The target is an acylphosphatase from Roseibacillus, possibly a single domain of it.

Target sequence: MIARQTIFEGRVQGVGFRYSCKELAKGYDLTGSVENLPDGTVRLILQGEAHEIDEYLQDLSEESALAHHIKGSLTTPVEVDENRIGFLILK

Starting nanobody, numbered sequentially along the chain: QVQLQESGGGLVQAGGSLRLSCAASGNISSIRSTGWYRQAPGKERELVASIGRSGSTYYADSVKGRFTISRDNAKNTVYLQMNSLKPEDTAVYYCAAVVLTFSNPDTQLQRFTEYWGQGTQVTVSS

Predicted complex (target, then binder):
Amino acid sequence: MIARQTIFEGRVQGVGFRYSCKELAKGYDLTGSVENLPDGTVRLILQGEAHEIDEYLQDLSEESALAHHIKGSLTTPVEVDENRIGFLILK
Amino acid sequence: QVQLQESGGGLVQAGGSLRLSCAASGNISSIRSTGWYRQAPGKERELVASIGRSGSTYYADSVKGRFTISRDNAKNTVYLQMNSLKPEDTAVYYCAAVVLTFSNPDTQLQRFTEYWGQGTQVTVSS
């Protein structure tokens, strides 16, 4: 069990990005959240097994229409939140 | 670097069909996703269909059921089959490919670039 944050840069707000992230999460055994940040980026938190997080991020960048909106991403480790339940869209 | 060449545009009557082709050359193994955009006069460019690395597809609501995107890996070509064409489909159609241009596995930093063709005109007359 680990947790990672990915910051997405590009045309990522106002395009259904957060909803698409939640829909994709349904195919993985992950918890987390996604939110728009004031600087125009999107913060994605994924918590679970490392291989599930890696497969999620690869699918997002290679198979989804979201690939056409992403110009860059940066993934960093964060602390596990043991109280996290499900996958939430935050504001 | 990736180069994209569109073909197959033209004039067609409403209800007709066209097939657009997007041939890719250069560093094609780095392509993550290929899409078709269109831009009508006075409107913003919009993504109408895309196909991912393993063949997953996306369609805009305005073209679902009428357009089909496909890929021929042997020819490095992505196709857009456009059926039941309407005057509202009149636009310049652009092929675009998303390429991963940088990846640092230690920091998991990734950079993506979108390469574009020159566009092909599709005109649908009533």
């Amino acid at each position: 069990m680990i947790a990672r944050q990915t910051i997405f840069e590009g045309r990522v707000q106002g395009v259904g990005f957060r909803y698409s992230c939640k829909e994709l999460a349904k195919g993985y055994d992950l918890t987390g959240s996604v939110e728009n940040l004031p600087d125009g980026t999107v913060r994605l938190i994924l918590q679970g097994e490392a291989h599930e997080i890696d497969e999620y991020l690869q699918d997002l960048s290679e198979e989804s229409a979201l690939a056409h909106h992403i110009k860059g991403s940066l993934t960093t480790p964060v602390e596990v939140d043991e109280n996290r339940i499900g996958f939430l869209i935050l504001k | 670097q990736v180069q994209l060449q569109e073909s197959g545009g033209g004039l067609v009557q409403a209800g007709g069909s066209l097939r657009l082709s997007c041939a890719a050359s250069g560093n094609i193994s780095s392509i993550r996703s290929t899409g078709w955009y269109r831009q009508a006069p006075g409107k913003e460019r919009e993504l109408v269909a895309s196909i991912g690395r393993s063949g997953s597809t996306y369609y805009a609501d305005s073209v679902k059921g009428r357009f089909t995107i496909s890929r021929d890996n042997a020819k490095n070509t992505v196709y857009l089959q456009m059926n039941s064409l309407k005057p509202e489909d009149t636009a310049v159609y652009y092929c675009a490919a998303v390429v991963l241009t940088f990846s640092n596995p230690d920091t998991q930093l990734q950079r993506f670039t979108e390469y574009w063709g020159q566009g092909t005109q599709v005109t649908v007359s009533s």

All structures and outcomes here are computed, with each change judged from a predicted interface rather than by experiment.

## Lysine at 52

The first candidate puts lysine in place of Gly52, a CDR2 residue that only grazes the target's Glu62 and Glu63. The replacement is predicted to be severely damaging, and the model finds no reliable binding arrangement. Nearby acids might seem to invite a positive charge, but the loop probably lacks room for the side chain or needs a backbone shape that glycine allows.

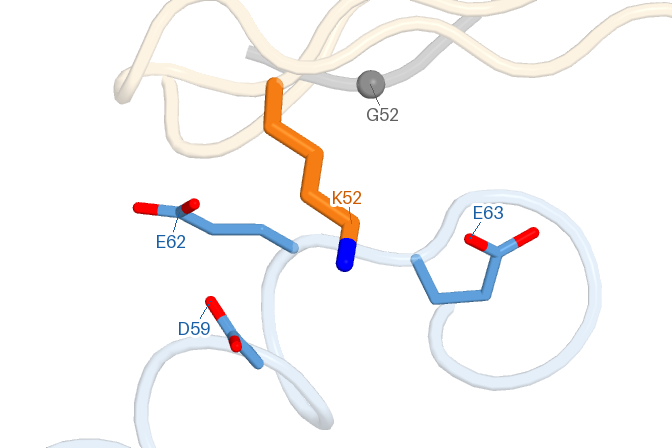
Lysine in place of Gly52 near Asp59, Glu62 and Glu63, with the old residue gray, the new one orange and the target's residues blue. Only one of the repeated predictions is pictured each time, with dashes for its possible hydrogen bonds; the text goes by what most predictions agree on, which may be fewer bonds.

## Leucines at 33 and 58

Leucine goes in place of both Ser33 and Tyr58. Ser33, in CDR1, hydrogen-bonds to and rests against the target's His68, while Tyr58, in CDR2, lies on the target's Ala65. Predicted affinity falls sharply, and the complex becomes uncertain. Leucine can supply neither serine's hydroxyl nor tyrosine's flat ring, so either loss could be responsible.

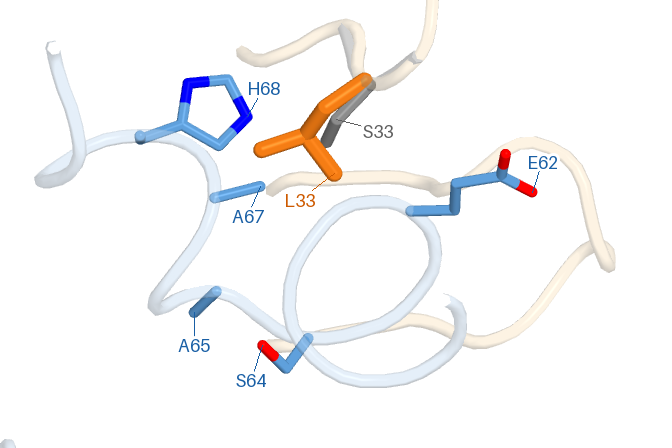
Leucine in place of Ser33, overlaid on the earlier design's pose, with the target's Glu62, Ser64, Ala65, Ala67 and His68.

## Methionine at 109

This candidate has methionine in place of Leu109, which leans on the target's Leu74 from CDR3. The change is predicted to be tolerated, with no clear gain. Methionine makes the same contact, suggesting that either hydrophobic side chain serves. The working design remains the starting sequence.

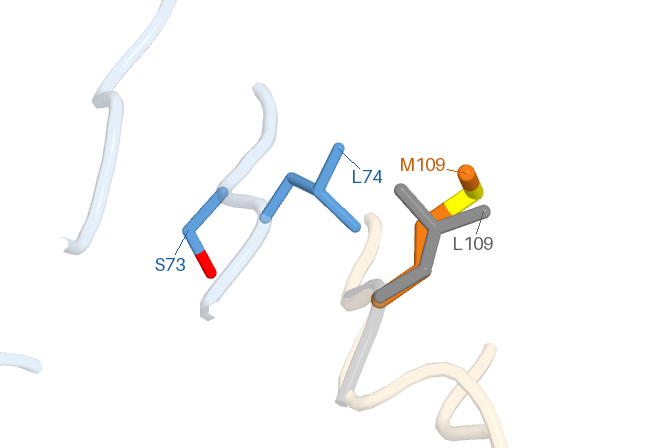
Methionine in place of Leu109, beside the target's Ser73 and Leu74.

## Threonine at 53

Next comes threonine in place of Arg53. This CDR2 arginine lies against the target's Glu62 and forms a salt bridge with it, alongside hydrogen bonds involving the backbone at Glu62 and Glu63. The calculation disfavors the candidate and yields no dependable pose. Short, neutral threonine presumably lacks the reach and charge that suit this acidic patch.

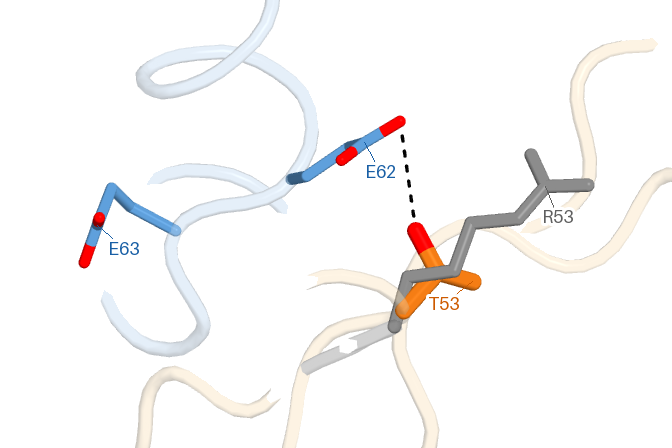
Threonine in place of Arg53, with the target's Glu62 and Glu63.

## Lysine at 112

Here lysine stands in place of Phe112, a CDR3 residue that nestles against the target's Ser61, Ile70 and Lys71 and pairs its backbone with that of Lys71. The replacement is expected to hurt, and the binder can no longer be placed with confidence. Losing the ring's broad nonpolar surface is a likely cause, perhaps compounded by putting a positive charge near the target's lysine.

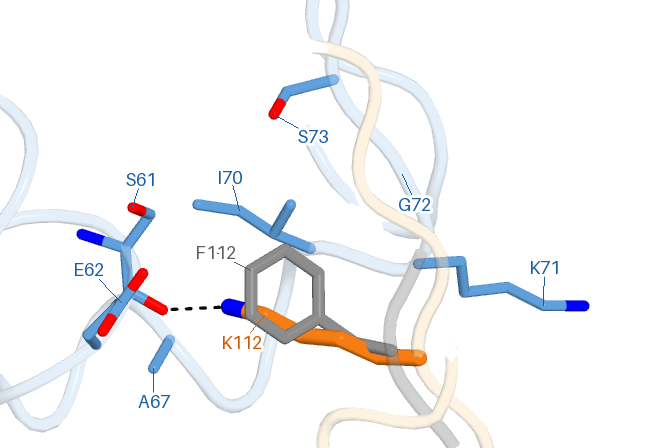
Lysine in place of Phe112, among target residues including Ser61, Ile70 and Lys71.

## Lysine at 32

The candidate carries lysine in place of Arg32, which reaches from CDR1 to lie against the target's Glu62 and form a salt bridge. Predicted affinity rises, and this becomes the working design.

Lysine keeps both interactions, while CDR2 rearranges. The binder's Ser50 and Ser56 gain hydrogen bonds to the target's Ser64, its Ser54 switches from the target's Glu63 to the backbone of Glu62, and its Arg53 gives up backbone pairing with Glu62. The smaller charged group may let CDR2 settle more comfortably against the target's loop.

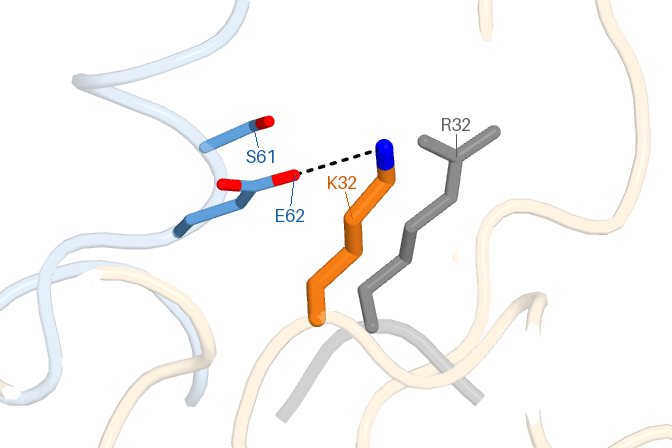
Lysine in place of Arg32, next to the target's Ser61 and Glu62.

## Threonine at 50

Threonine is tried in place of Ser50, a CDR2 residue that hydrogen-bonds to the backbone of the target's Ser64 and touches His68. By the model, this candidate is much less likely to bind. Threonine keeps those contacts and engages Ser64 further, but its neighbors lose hydrogen bonds: the binder's Ser54 to the target's Glu62, and Ser56 and Thr57 to the target's Ser64. Even an added methyl group seems enough to displace the loop.

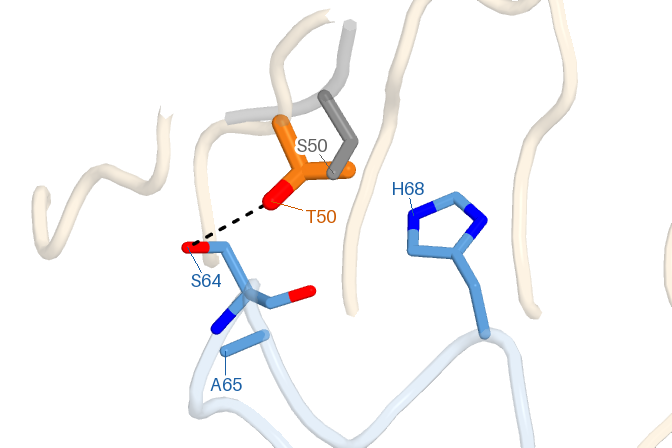
Threonine in place of Ser50, with the target's Ser64, Ala65 and His68.

## Aspartate at 52

This candidate places aspartate in place of Gly52, which now lightly brushes the target's Glu62 and Ser64. It is strongly disfavored by the calculation, with no trustworthy pose. Repulsion from the target's glutamates could contribute, but lysine also fares badly here, so a need for glycine's size or backbone freedom better explains the pair.

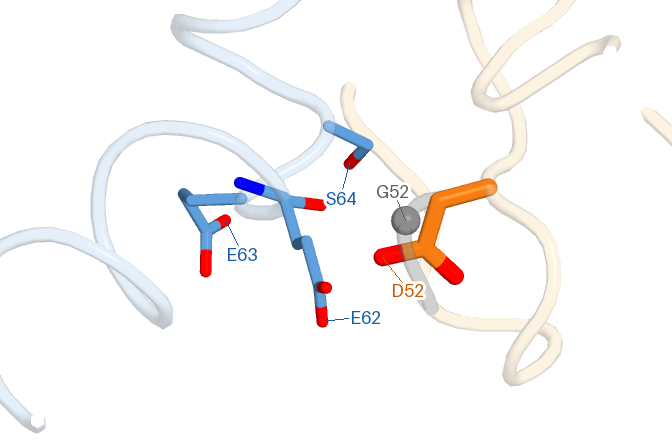
Aspartate in place of Gly52, near the target's Glu62, Glu63 and Ser64.

## Histidine at 50

Histidine in place of Ser50 revisits the residue that bonds to the target's Ser64 backbone and rests on His68. The replacement is expected to hurt badly, and the model settles on no convincing complex. Together with threonine, this suggests a space that fits serine and little more.

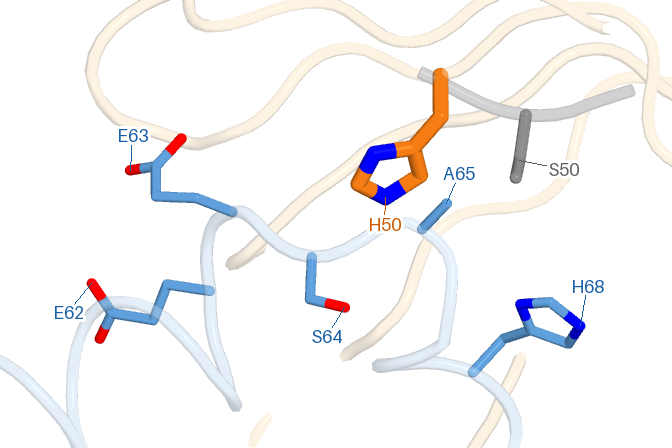
Histidine in place of Ser50, among target residues including Ser64, Ala65 and His68.

## Glycine at 108

In CDR3, glycine goes in place of Gln108, which lies against the target's Thr75 and shares a backbone hydrogen bond with it. This is predicted to be highly advantageous, and the working design now carries Lys32 and Gly108. The backbone bond survives and the side-chain contact disappears. No new contact explains the gain, though glycine may relieve strain as CDR3 aligns with the target's strand.

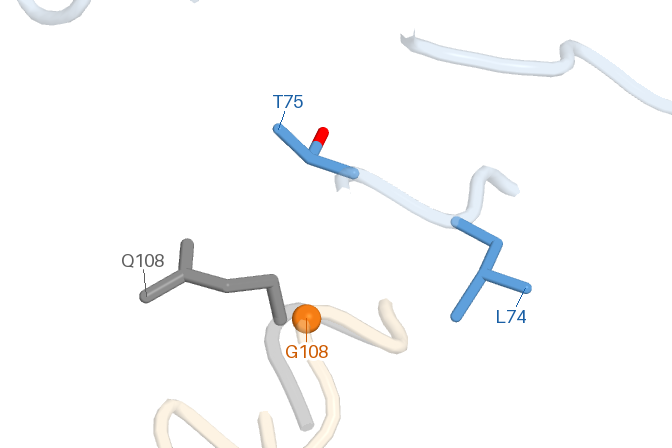
Glycine in place of Gln108, alongside the target's Leu74 and Thr75.

## Lysine at 111

The next replacement is lysine in place of Arg111, the CDR3 residue forming a salt bridge with the target's Glu9. Predicted affinity is essentially unchanged. Lysine loses the bridge and only skims the target's Lys71 and Gly72, so that ion pair appears to contribute little. The working design keeps arginine.

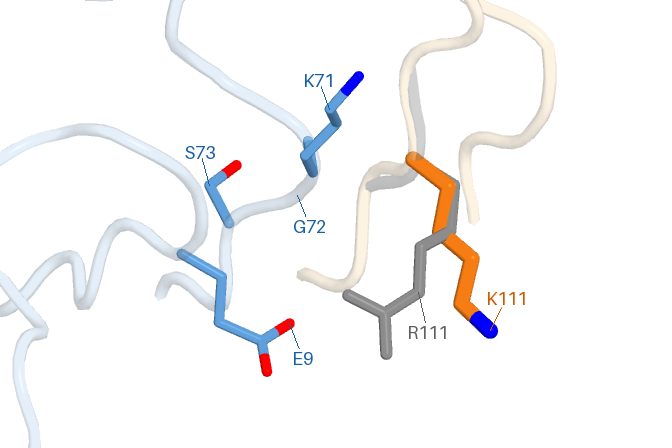
Lysine in place of Arg111, with the target's Glu9, Lys71, Gly72 and Ser73.

## Threonine at 35

This candidate has threonine in place of Gly35, a CDR1 residue in faint contact with the target's His68. The change is predicted to be very damaging. Threonine makes no lasting contact with the target. The binder's Ser50 gains contact with the target's Ser64, but its Ser33 lets go of His68 and its Leu109 leaves Leu74. The added bulk probably disturbs the space that receives the target's histidine.

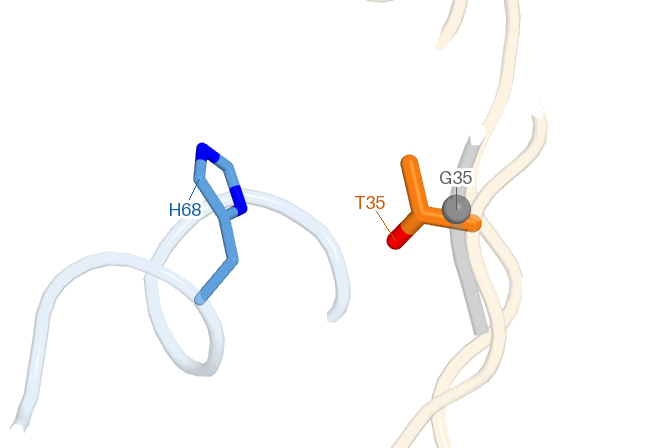
Threonine in place of Gly35, near the target's His68.

## Glycine at 54 and glutamine at 57

CDR2 receives glycine in place of Ser54 and glutamine in place of Thr57. Ser54 hydrogen-bonds to the backbone of the target's Glu62, and Thr57 uses its own backbone to bond to the target's Ser64. The calculation favors the pair, and both join Lys32 and Gly108 in the working design.

Gly54 makes only glancing contact with Glu62, while Gln57 preserves the bond to Ser64. An easier turn in the loop is a possible explanation, but the contacts show no obvious gain and neither replacement can be credited alone.

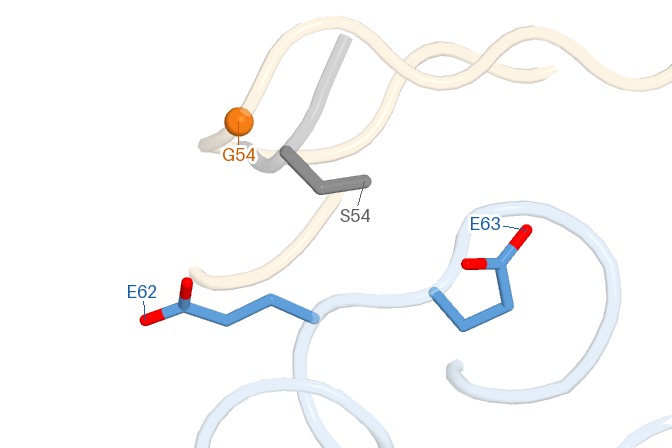
Glycine in place of Ser54, beside the target's Glu62 and Glu63.

## Proline at 51 and glutamine at 107

This candidate combines proline in place of Ile51 in CDR2 with glutamine in place of Thr107 in CDR3. Ile51 just reaches the target's Ser64, and Thr107 skirts its Leu74, Thr75 and Thr76. Predicted affinity falls steeply.

Pro51 meets the target's Glu63 and bonds to the Ser64 backbone, while Gln107 stays peripheral. New contacts form elsewhere, including the binder's Arg53 with the target's Asp59. However, Arg53 no longer lies against Glu62, the binder's Ser50 trades its bond from Ser64 to Ala65, and framework Leu47 leaves His68. Proline may distort CDR2, although its effect cannot be separated from glutamine's.

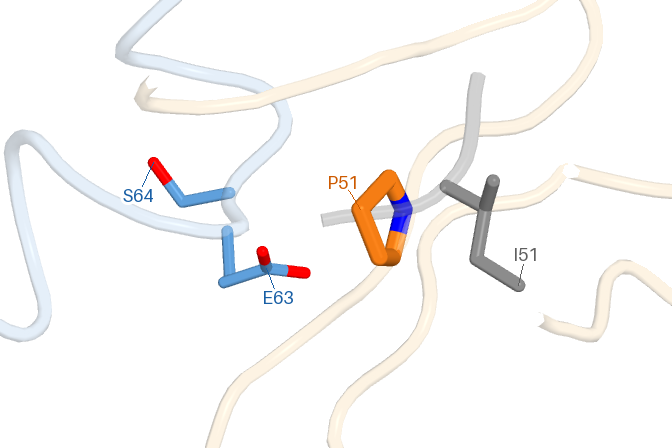
Proline in place of Ile51, with the target's Glu63 and Ser64.

## Histidine at 56

Here histidine is in place of Ser56, a CDR2 residue that hydrogen-bonds to the target's Ser64 through both backbone and side chain. The model rates the candidate less likely to bind. Histidine stays bonded to Ser64 and also engages the target's Glu63, but the binder's Gln57 loses its backbone bond to Ser64. The larger ring plausibly pushes the adjoining backbone out of line.

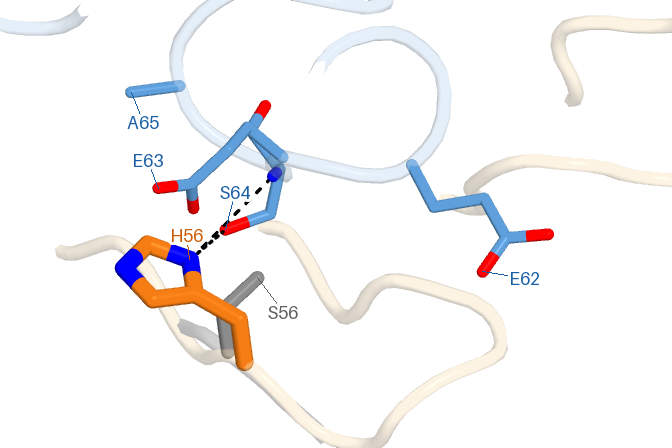
Histidine in place of Ser56, facing the target's Glu62, Glu63, Ser64 and Ala65.

## Leucine at 110 and tyrosine at 114

CDR3 takes leucine in place of Gln110 and tyrosine in place of Glu114. Gln110 pairs its backbone with the target's Ser73, and Glu114 hydrogen-bonds to the target's His68. The combination is expected to hurt greatly, and no reliable pose emerges. Leucine could in principle keep a backbone bond, which casts suspicion on losing the glutamate, but either replacement may be responsible.

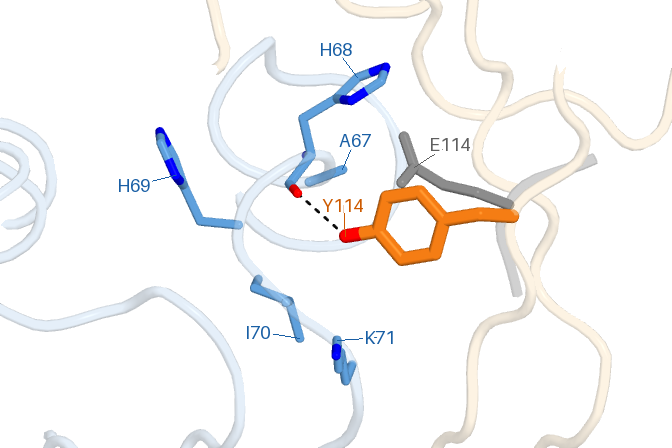
Tyrosine in place of Glu114, near the target's Ala67, His68, His69, Ile70 and Lys71.

## What the predictions favor

The best design overall carries Lys32, Gly54, Gln57 and Gly108. Its modelled interface is confident, and it is predicted to bind much better than the starting nanobody.

Final sequence: QVQLQESGGGLVQAGGSLRLSCAASGNISSIKSTGWYRQAPGKERELVASIGRGGSQYYADSVKGRFTISRDNAKNTVYLQMNSLKPEDTAVYYCAAVVLTFSNPDTGLQRFTEYWGQGTQVTVSS

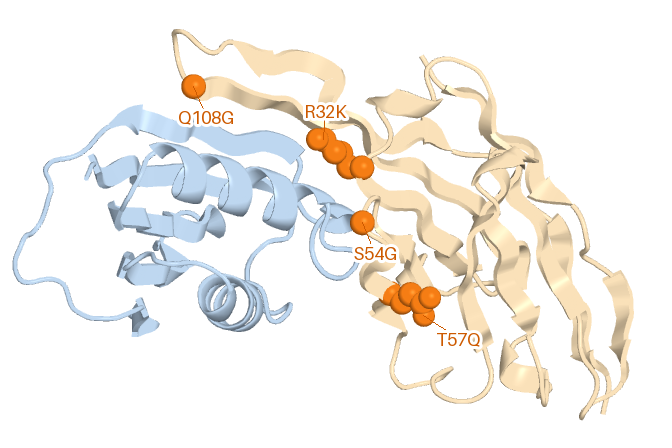
The whole final complex, with the target pale blue, the binder pale orange and side chains that differ from the start as orange spheres.

Along the target's strand, the predictions favor backbone pairing of the binder's Gly108, Gln110 and Phe112 with Thr75, Ser73 and Lys71, respectively. Glycine is strongly preferred to glutamine at binder position 108, and phenylalanine to lysine at 112. Either leucine or methionine at 109 can cover the target's Leu74, while the binder's salt bridge to Glu9 appears optional.

The target's Glu62 suits long, positive side chains, supplied by the binder's Lys32 and Arg53. Its Ser64 suits a close approach by CDR2, with small serines at 50 and 56 and backbone bonds from Gln57 and Tyr58. The target's His68 is held by the binder's polar Ser33 and Glu114 and nonpolar Leu47 and Val98. These are sensible to retain, although Ser33 and Glu114 are changed only in paired replacements and the other two are untested.

Above all, the predictions argue against adding side chains at the binder's Gly35 and Gly52 or enlarging Ser50 and Ser56. At this site, extra contacts from a bulkier residue tend to come at the expense of its neighbors' hydrogen bonds.